Student: The target is a DNA-binding transcriptional regulator from Bacillota, possibly just one domain of it. Its sequence: MDGLERRDKIMEVLKDNIQAITGTQMAKMFEVSRQVIVQDIALLRAQGVEIISTSEGYRIYKVKTDTFKRVFCVKHPEDAIEDELYIVVDNGGLLLNTIVSHLAYGEISVDMHLGSRRQVNDFLIRTLSKEFVPLMALTKGNHYHTVEAKSESILDVIENELRQKGYLVEEL

The starting minibinder: GSVNIRIKNWPLLFLTKKELDELERKLEEFVERRGEGMPEEEYQRELKELIEKFFEEIERRRQ

Structure prediction before any mutation:
Amino acid sequence: MDGLERRDKIMEVLKDNIQAITGTQMAKMFEVSRQVIVQDIALLRAQGVEIISTSEGYRIYKVKTDTFKRVFCVKHPEDAIEDELYIVVDNGGLLLNTIVSHLAYGEISVDMHLGSRRQVNDFLIRTLSKEFVPLMALTKGNHYHTVEAKSESILDVIENELRQKGYLVEEL
Amino acid sequence: GSVNIRIKNWPLLFLTKKELDELERKLEEFVERRGEGMPEEEYQRELKELIEKFFEEIERRRQ
């Protein structure tokens, strides 16, 4: 394993672990001296990697919060759109898109970012007008939503509420 | 196959009945031409262009 490859692996190990890892532990893991690990850390820092030295070892400073995504297949009449969207946003979901899938035409995906009742209400102004119909009319109501949330448990709550309302399509 | 087409303007999730009928008619006419031996890559490109042009036209009409 050359030094470039070893430093890439060091980055992976530090990113995958919440707890600090000592120079001695890394030296054993990569079968090199502790001095080689110290030099590797210095090189990574010179490249701009924010590696923190603590009394318990090395850590990477994490600024990014991970999110989770799930695709729900739903079907409901047009008058249930408000209730569906409120279920998503009220439980902490961010609606990223709506996907309409047709066997002949394929998938049409429309990006949207609805994360609050206000954003949902602005979207729904068009459904209160008898002049407009939603794109899901192309598939007679079947459509998909990609929802982002800060935890899987939020997505589980959203899924359960959609199921309880009869909006969730369960398919194999 | 199916064709994945991405539209980045969420107000276009809603069409008038007339607009929806127009889109359906254009798509049906396009799909009928597929059976004449059109290569898959060309089919996907032309379908994407048709849908993109349709939504661009709708957006322009609504200004």

Where is the site?

Tutor: It spans target strands, loops and helices between Ile81 and Leu138. The binder has 63 residues, so higher numbers belong to the target, and every swap is the binder's. All structures and binding effects here are computed, not measured. The best design so far is our parent sequence, and it begins without a reliable docked position.

Student: So no contacts are known yet. Would I regret ordering valine 3 to alanine, isoleucine 7 to leucine and glutamate 28 to aspartate?

Tutor: Not really; predicted binding is unchanged. These conservative swaps leave the docking uncertain.

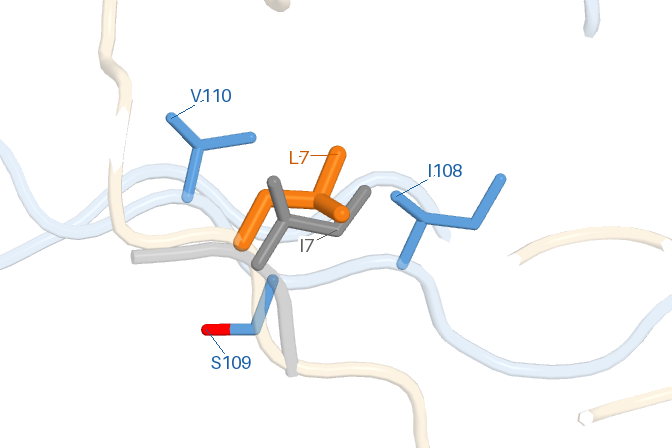
Isoleucine 7 to leucine near Ile108, Ser109 and Val110, with the old side chain gray, the new one orange and the target's residues blue. Only one of the repeated predictions is pictured each time, with dashes for its possible hydrogen bonds; the text follows the consensus of the predictions, so the two can differ.

Student: Imagine a variant with leucine 13 to asparagine and leucine 20 to alanine. How would its affinity compare?

Tutor: Predicted affinity is comparable. Both remove hydrophobic bulk, but neither design has a trustworthy interface to interpret.

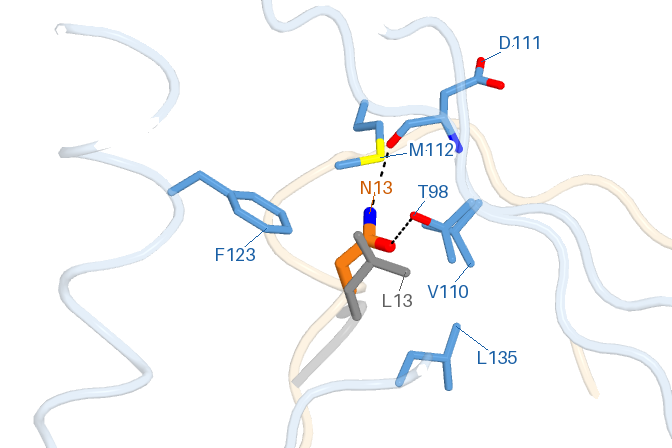
Leucine 13 to asparagine near Thr98, Val110, Met112 and Phe123.

Student: What happens with isoleucine 5 to glutamate and leucine 23 to valine?

Tutor: Predicted binding weakens. Charging a hydrophobic strand position or putting valine in a helix could hurt, but no dependable contacts explain it.

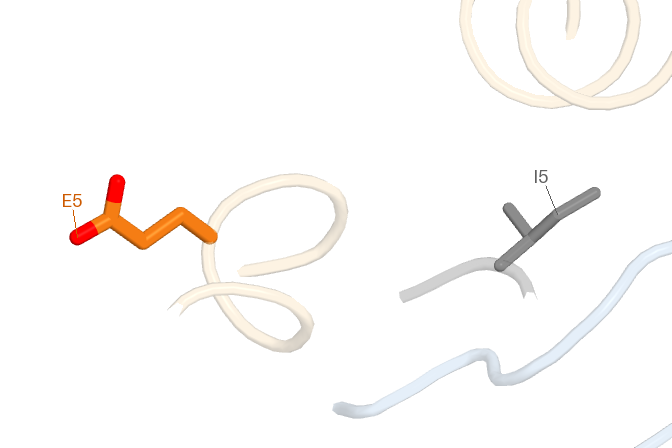
Isoleucine 5 to glutamate, with the old binder laid onto the new pose and no target residue close enough to draw.

Student: I only have budget for improvements. Does leucine 27 to methionine, in the first helix, qualify?

Tutor: It doesn't; computed binding is flat, and the binder's placement stays unresolved.

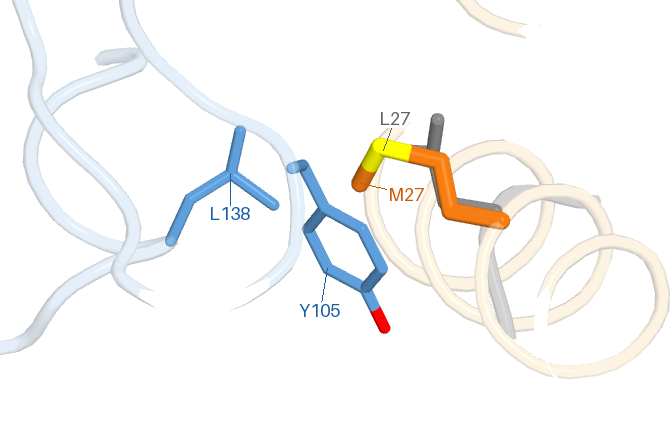
Leucine 27 to methionine near Tyr105 and Leu138.

Student: Take asparagine 4 to histidine, lysine 8 to threonine, proline 11 to aspartate and leucine 20 to methionine. Is binding tightened or loosened?

Tutor: Tightened, in the prediction, and this becomes the parent sequence. A defined interface appears. His4, on the first strand, hydrogen-bonds to the target's Glu107, while Thr8 and Asp11 in the loop graze Asp111 and Arg126. Met20, in the first helix, nestles against Val133, Leu135 and Leu138. Flexible methionine plausibly suits that hydrophobic patch, though no swap can take sole credit.

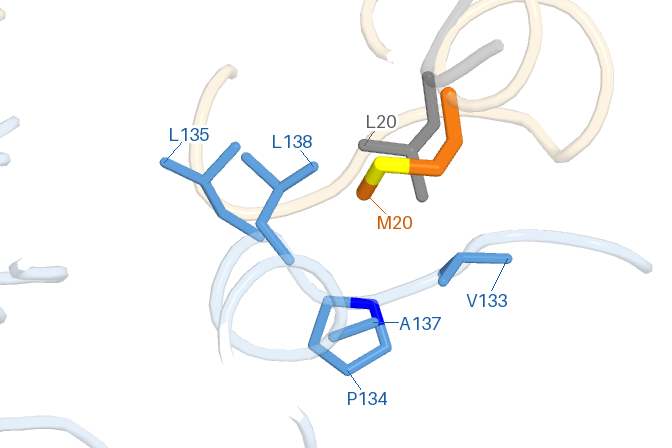
Leucine 20 to methionine near Val133, Leu135 and Leu138.

Student: Leu47, in the second helix, rests on the target's Tyr105. My supervisor asks whether leucine 47 to phenylalanine makes a better binder.

Tutor: No, they're predicted to be on par. Phe47 reaches Gly106 too, and the binder's Tyr43 meets Tyr105, but His4 stops pressing against Glu107. The gains and loss may cancel, and Leu47 stays.

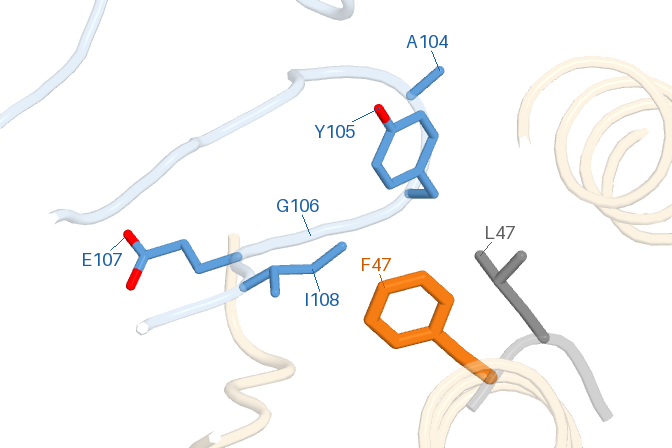
Leucine 47 to phenylalanine near Tyr105 and Gly106.

Student: Arg6 forms a salt bridge with Asp111, Asn9 brushes Val110, Trp10 lies against Met112, Leu114, Phe123 and Arg126, and Glu24 leans on Leu138. Would I regret arginine 6 to tyrosine, asparagine 9 to phenylalanine, tryptophan 10 to tyrosine and glutamate 24 to isoleucine?

Tutor: Probably; predicted binding gets much worse, and the docking becomes unreliable. Tyrosine can't replace arginine's charge pairing, which is one possible cause among these swaps.

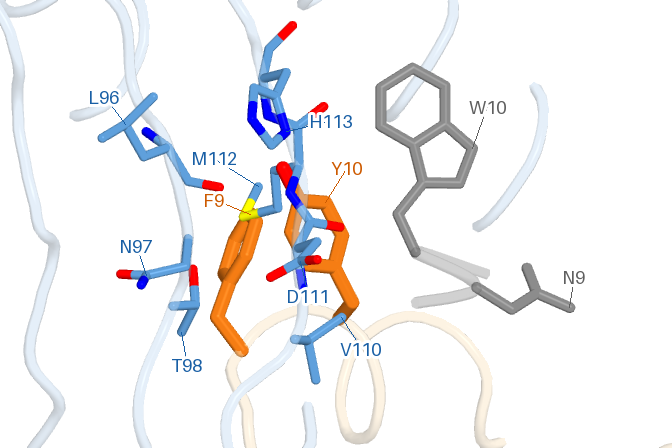
Tryptophan 10 to tyrosine and asparagine 9 to phenylalanine, laid onto the parent's pose near Val110, Asp111 and Met112.

Student: Leu15, on the second strand, pairs its backbone with Val133, and Met20 covers the hydrophobic patch. How would leucine 15 to tryptophan with methionine 20 to isoleucine compare?

Tutor: Lower predicted affinity, with no settled binding mode. Bulky tryptophan may disturb the strand pairing, or branched isoleucine may fit the patch poorly.

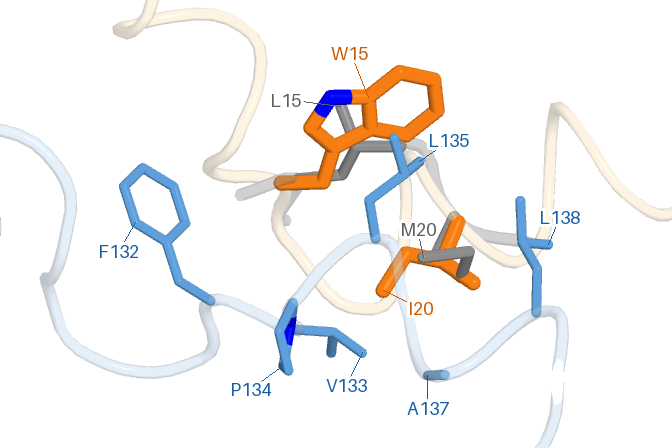
Methionine 20 to isoleucine and leucine 15 to tryptophan, laid onto the parent's pose near Val133, Leu135 and Leu138.

Student: Next to Leu15, Phe14 sits among the target's Ile81, Phe123, Thr127, Phe132 and Pro134. What happens with phenylalanine 14 to glutamate plus leucine 15 to tryptophan?

Tutor: Predicted binding gets far weaker, again without a credible placement. Burying a charge in that mostly hydrophobic pocket is likely costly, although Trp15 may contribute.

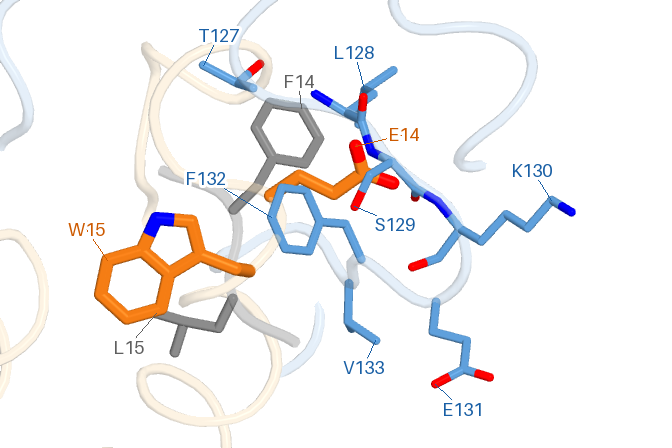
Phenylalanine 14 to glutamate and leucine 15 to tryptophan, laid onto the parent's pose near Thr127, Phe132 and Val133.

Student: Val3 makes a backbone hydrogen bond with Glu107, Trp10 lies by Met112 and Phe123, and Leu47 rests on Tyr105. Does valine 3 to alanine, tryptophan 10 to proline and leucine 47 to lysine earn my budget?

Tutor: It qualifies; predicted binding rises greatly, making this the parent sequence. Ala3 keeps the backbone bond. Pro10 retains Met112 and Phe123 while releasing Leu114 and Arg126. Lys47 still lies along Tyr105 and hydrogen-bonds to Ala104's backbone, which the binder's Tyr43 lets go. Leu15 gains Leu135, and Ile51 eases off Ile108. Proline may stiffen the loop, and lysine offers a greasy stem with a polar tip, but their contributions can't be separated.

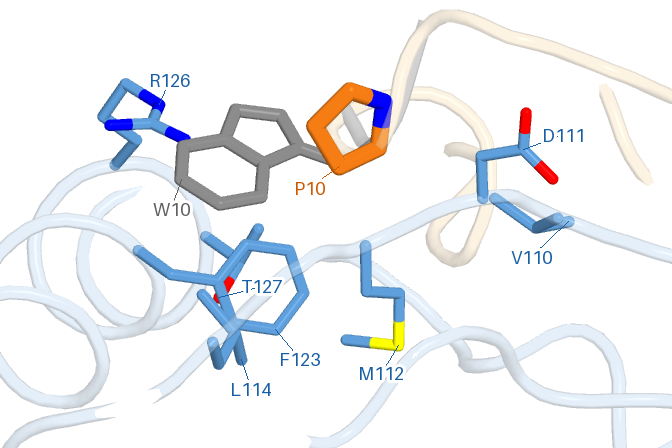
Tryptophan 10 to proline near Met112, Leu114, Phe123 and Arg126.

Student: Glu28 and Val31, in the first helix, have no lasting target contact. Do glutamate 28 to aspartate and valine 31 to isoleucine tighten or loosen binding?

Tutor: They tighten it, by the look of the prediction, and both join the parent sequence. Asp28 hydrogen-bonds to Tyr105, and the larger Ile31 reaches Ala104 and Tyr105. Together they seem to serve tyrosine's polar and hydrophobic sides. Asp28 was in an earlier neutral variant, but that binder had no defined interface.

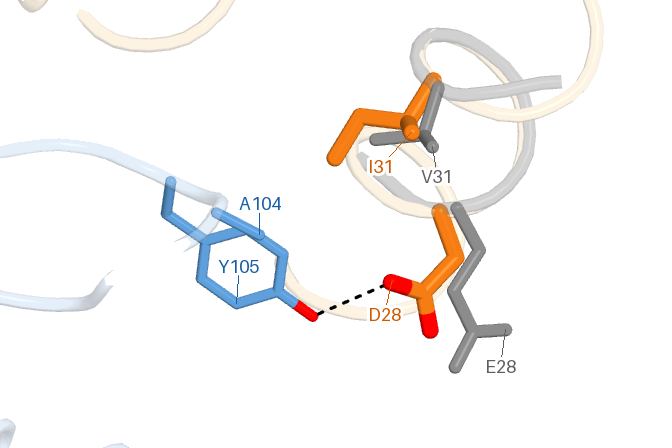
Valine 31 to isoleucine and glutamate 28 to aspartate near Ala104 and Tyr105.

Student: Thr8 skims Asp111, Leu12 has no regular partner, Phe14 fills its pocket and Leu27 touches Tyr105. For my supervisor: do threonine 8 to lysine, leucine 12 to tyrosine, phenylalanine 14 to threonine and leucine 27 to lysine make a better binder?

Tutor: No, a far poorer one in the prediction. Lys8 and Tyr12 only brush the target. Thr14 hydrogen-bonds to Thr127's backbone but loses Ile81, Phe123 and Leu128. Lys27 meets Ala104 and Tyr105, yet Asp28's hydrogen bond and Ile31's contact with that tyrosine vanish. An underfilled pocket and a disturbed grip on Tyr105 are both plausible causes.

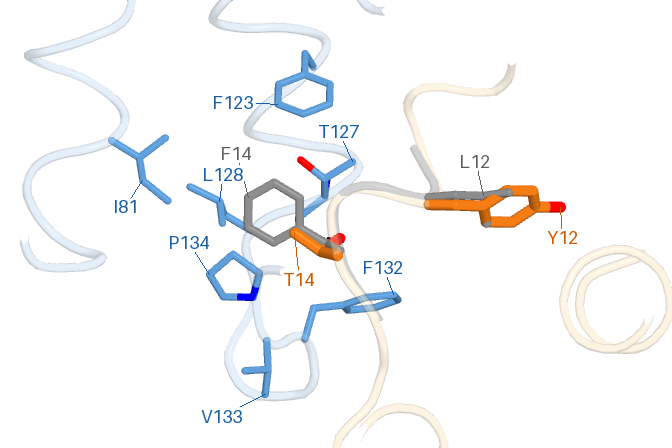
Phenylalanine 14 to threonine and leucine 12 to tyrosine near Ile81, Phe123, Thr127 and Phe132.

Student: Ile51, in the second helix, only grazes Tyr105 and Ile108. Would I regret isoleucine 51 to methionine?

Tutor: No, it improves predicted binding and enters the parent sequence. Met51 settles against Ile108, as does Ile5, and Phe14 gains Val133, though Asp11 loosens against Arg126. Methionine's longer reach probably closes a hydrophobic gap, and this swap stands alone, so the gain is its own.

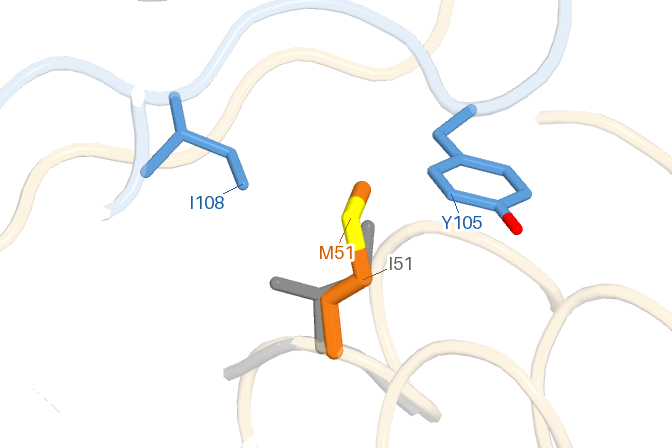
Isoleucine 51 to methionine near Tyr105 and Ile108.

Student: Glu24 leans on Leu138. Imagine changing only glutamate 24 to lysine. How would affinity compare?

Tutor: Roughly unchanged, as modelled, so Glu24 stays. Lys24 also leans on Leu138, suggesting that the contact uses the side chain's carbon stem, whatever its charge.

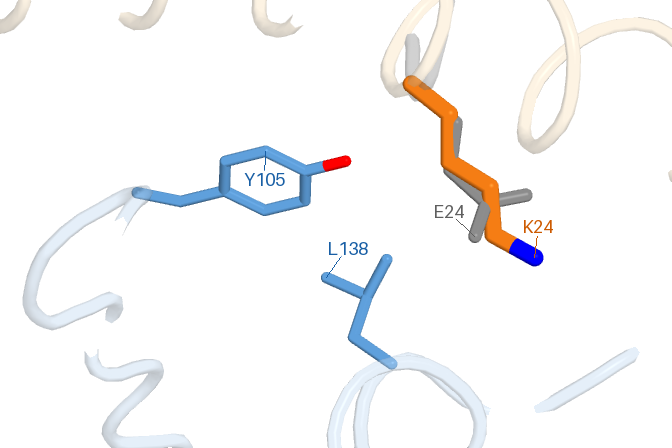
Glutamate 24 to lysine near Tyr105 and Leu138.

Student: Lys53 and Glu56, in the second helix, make no stable target contact. What happens with glutamate 24 to lysine, lysine 53 to arginine and glutamate 56 to alanine?

Tutor: Nothing really; predicted binding holds level. Lys24 keeps Leu138, while Arg53 and Ala56 stay clear of the target, probably explaining their lack of effect.

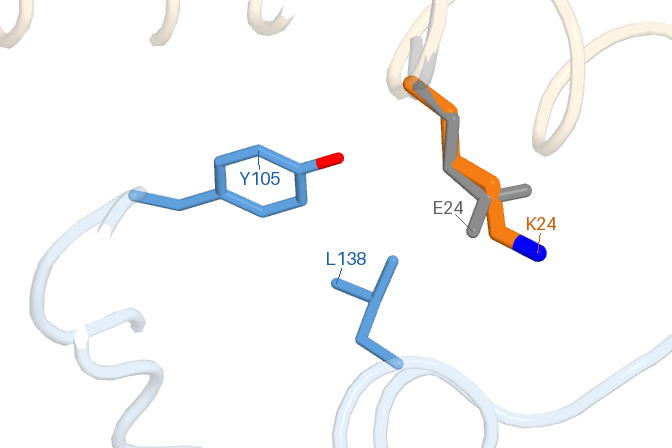
Glutamate 24 to lysine in this variant, near Tyr105 and Leu138.

Student: Asn9 brushes Val110, and Glu24 still meets Leu138. Does asparagine 9 to aspartate with glutamate 24 to lysine qualify for my budget?

Tutor: It doesn't; predicted binding is flat. Asp9 only skims Val110 and Asp111, perhaps too lightly for its charge to matter, and Lys24 behaves as before. Asp11 regains its close contact with Arg126 while Phe14 loses Val133.

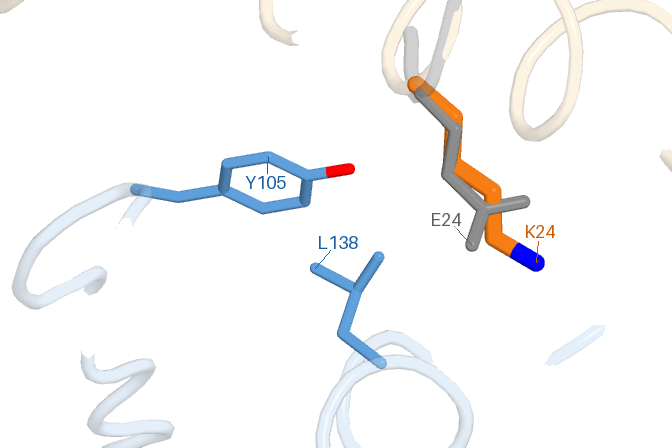
Glutamate 24 to lysine in the Asp9 variant, near Tyr105 and Leu138.

Student: Which design comes out best?

Tutor: The parent sequence that gained Met51, with a confident interface and far better predicted binding than the start: GSAHIRITNPDLLFLTKKEMDELERKLDEFIERRGEGMPEEEYQREKKELMEKFFEEIERRRQ

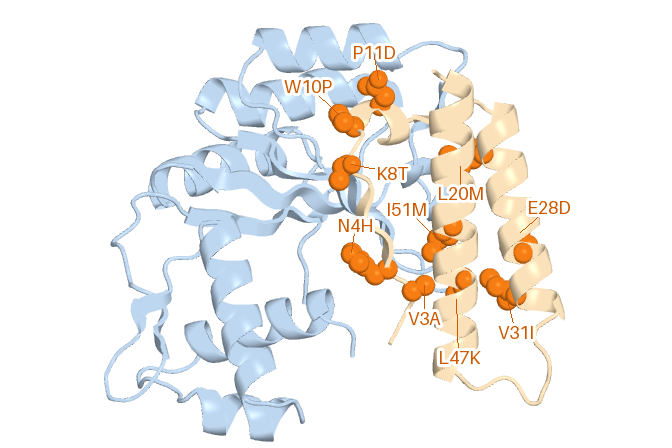
The final complex, with the target pale blue, the binder pale orange and side chains differing from the start as orange spheres.

Student: What does this target want from a binder?

Tutor: The predictions favor backbone pairing: binder Ala3, Ile5 and Ile7 along the target strand from Glu107 to Asp111, and Leu13 and Leu15 with Leu135 and Val133. They favor hydrophobic side chains alongside: an aromatic Phe14 in the pocket by Phe123, Leu13 and a compact Pro10 near Met112, Met20 on the Leu135 patch, and Met51 and Phe55 against Ile108. Around Tyr105, they favor nonpolar Leu27 and Ile31, with Asp28 and Lys47 supplying hydrogen bonds. Arg6 and Asp11 pair with the opposite charges of Asp111 and Arg126.

Avoid a small or charged residue at 14, tryptophan at 15 and losing Arg6, though each was tried only alongside other swaps. Expect little from charge changes at 9, 24 or 56.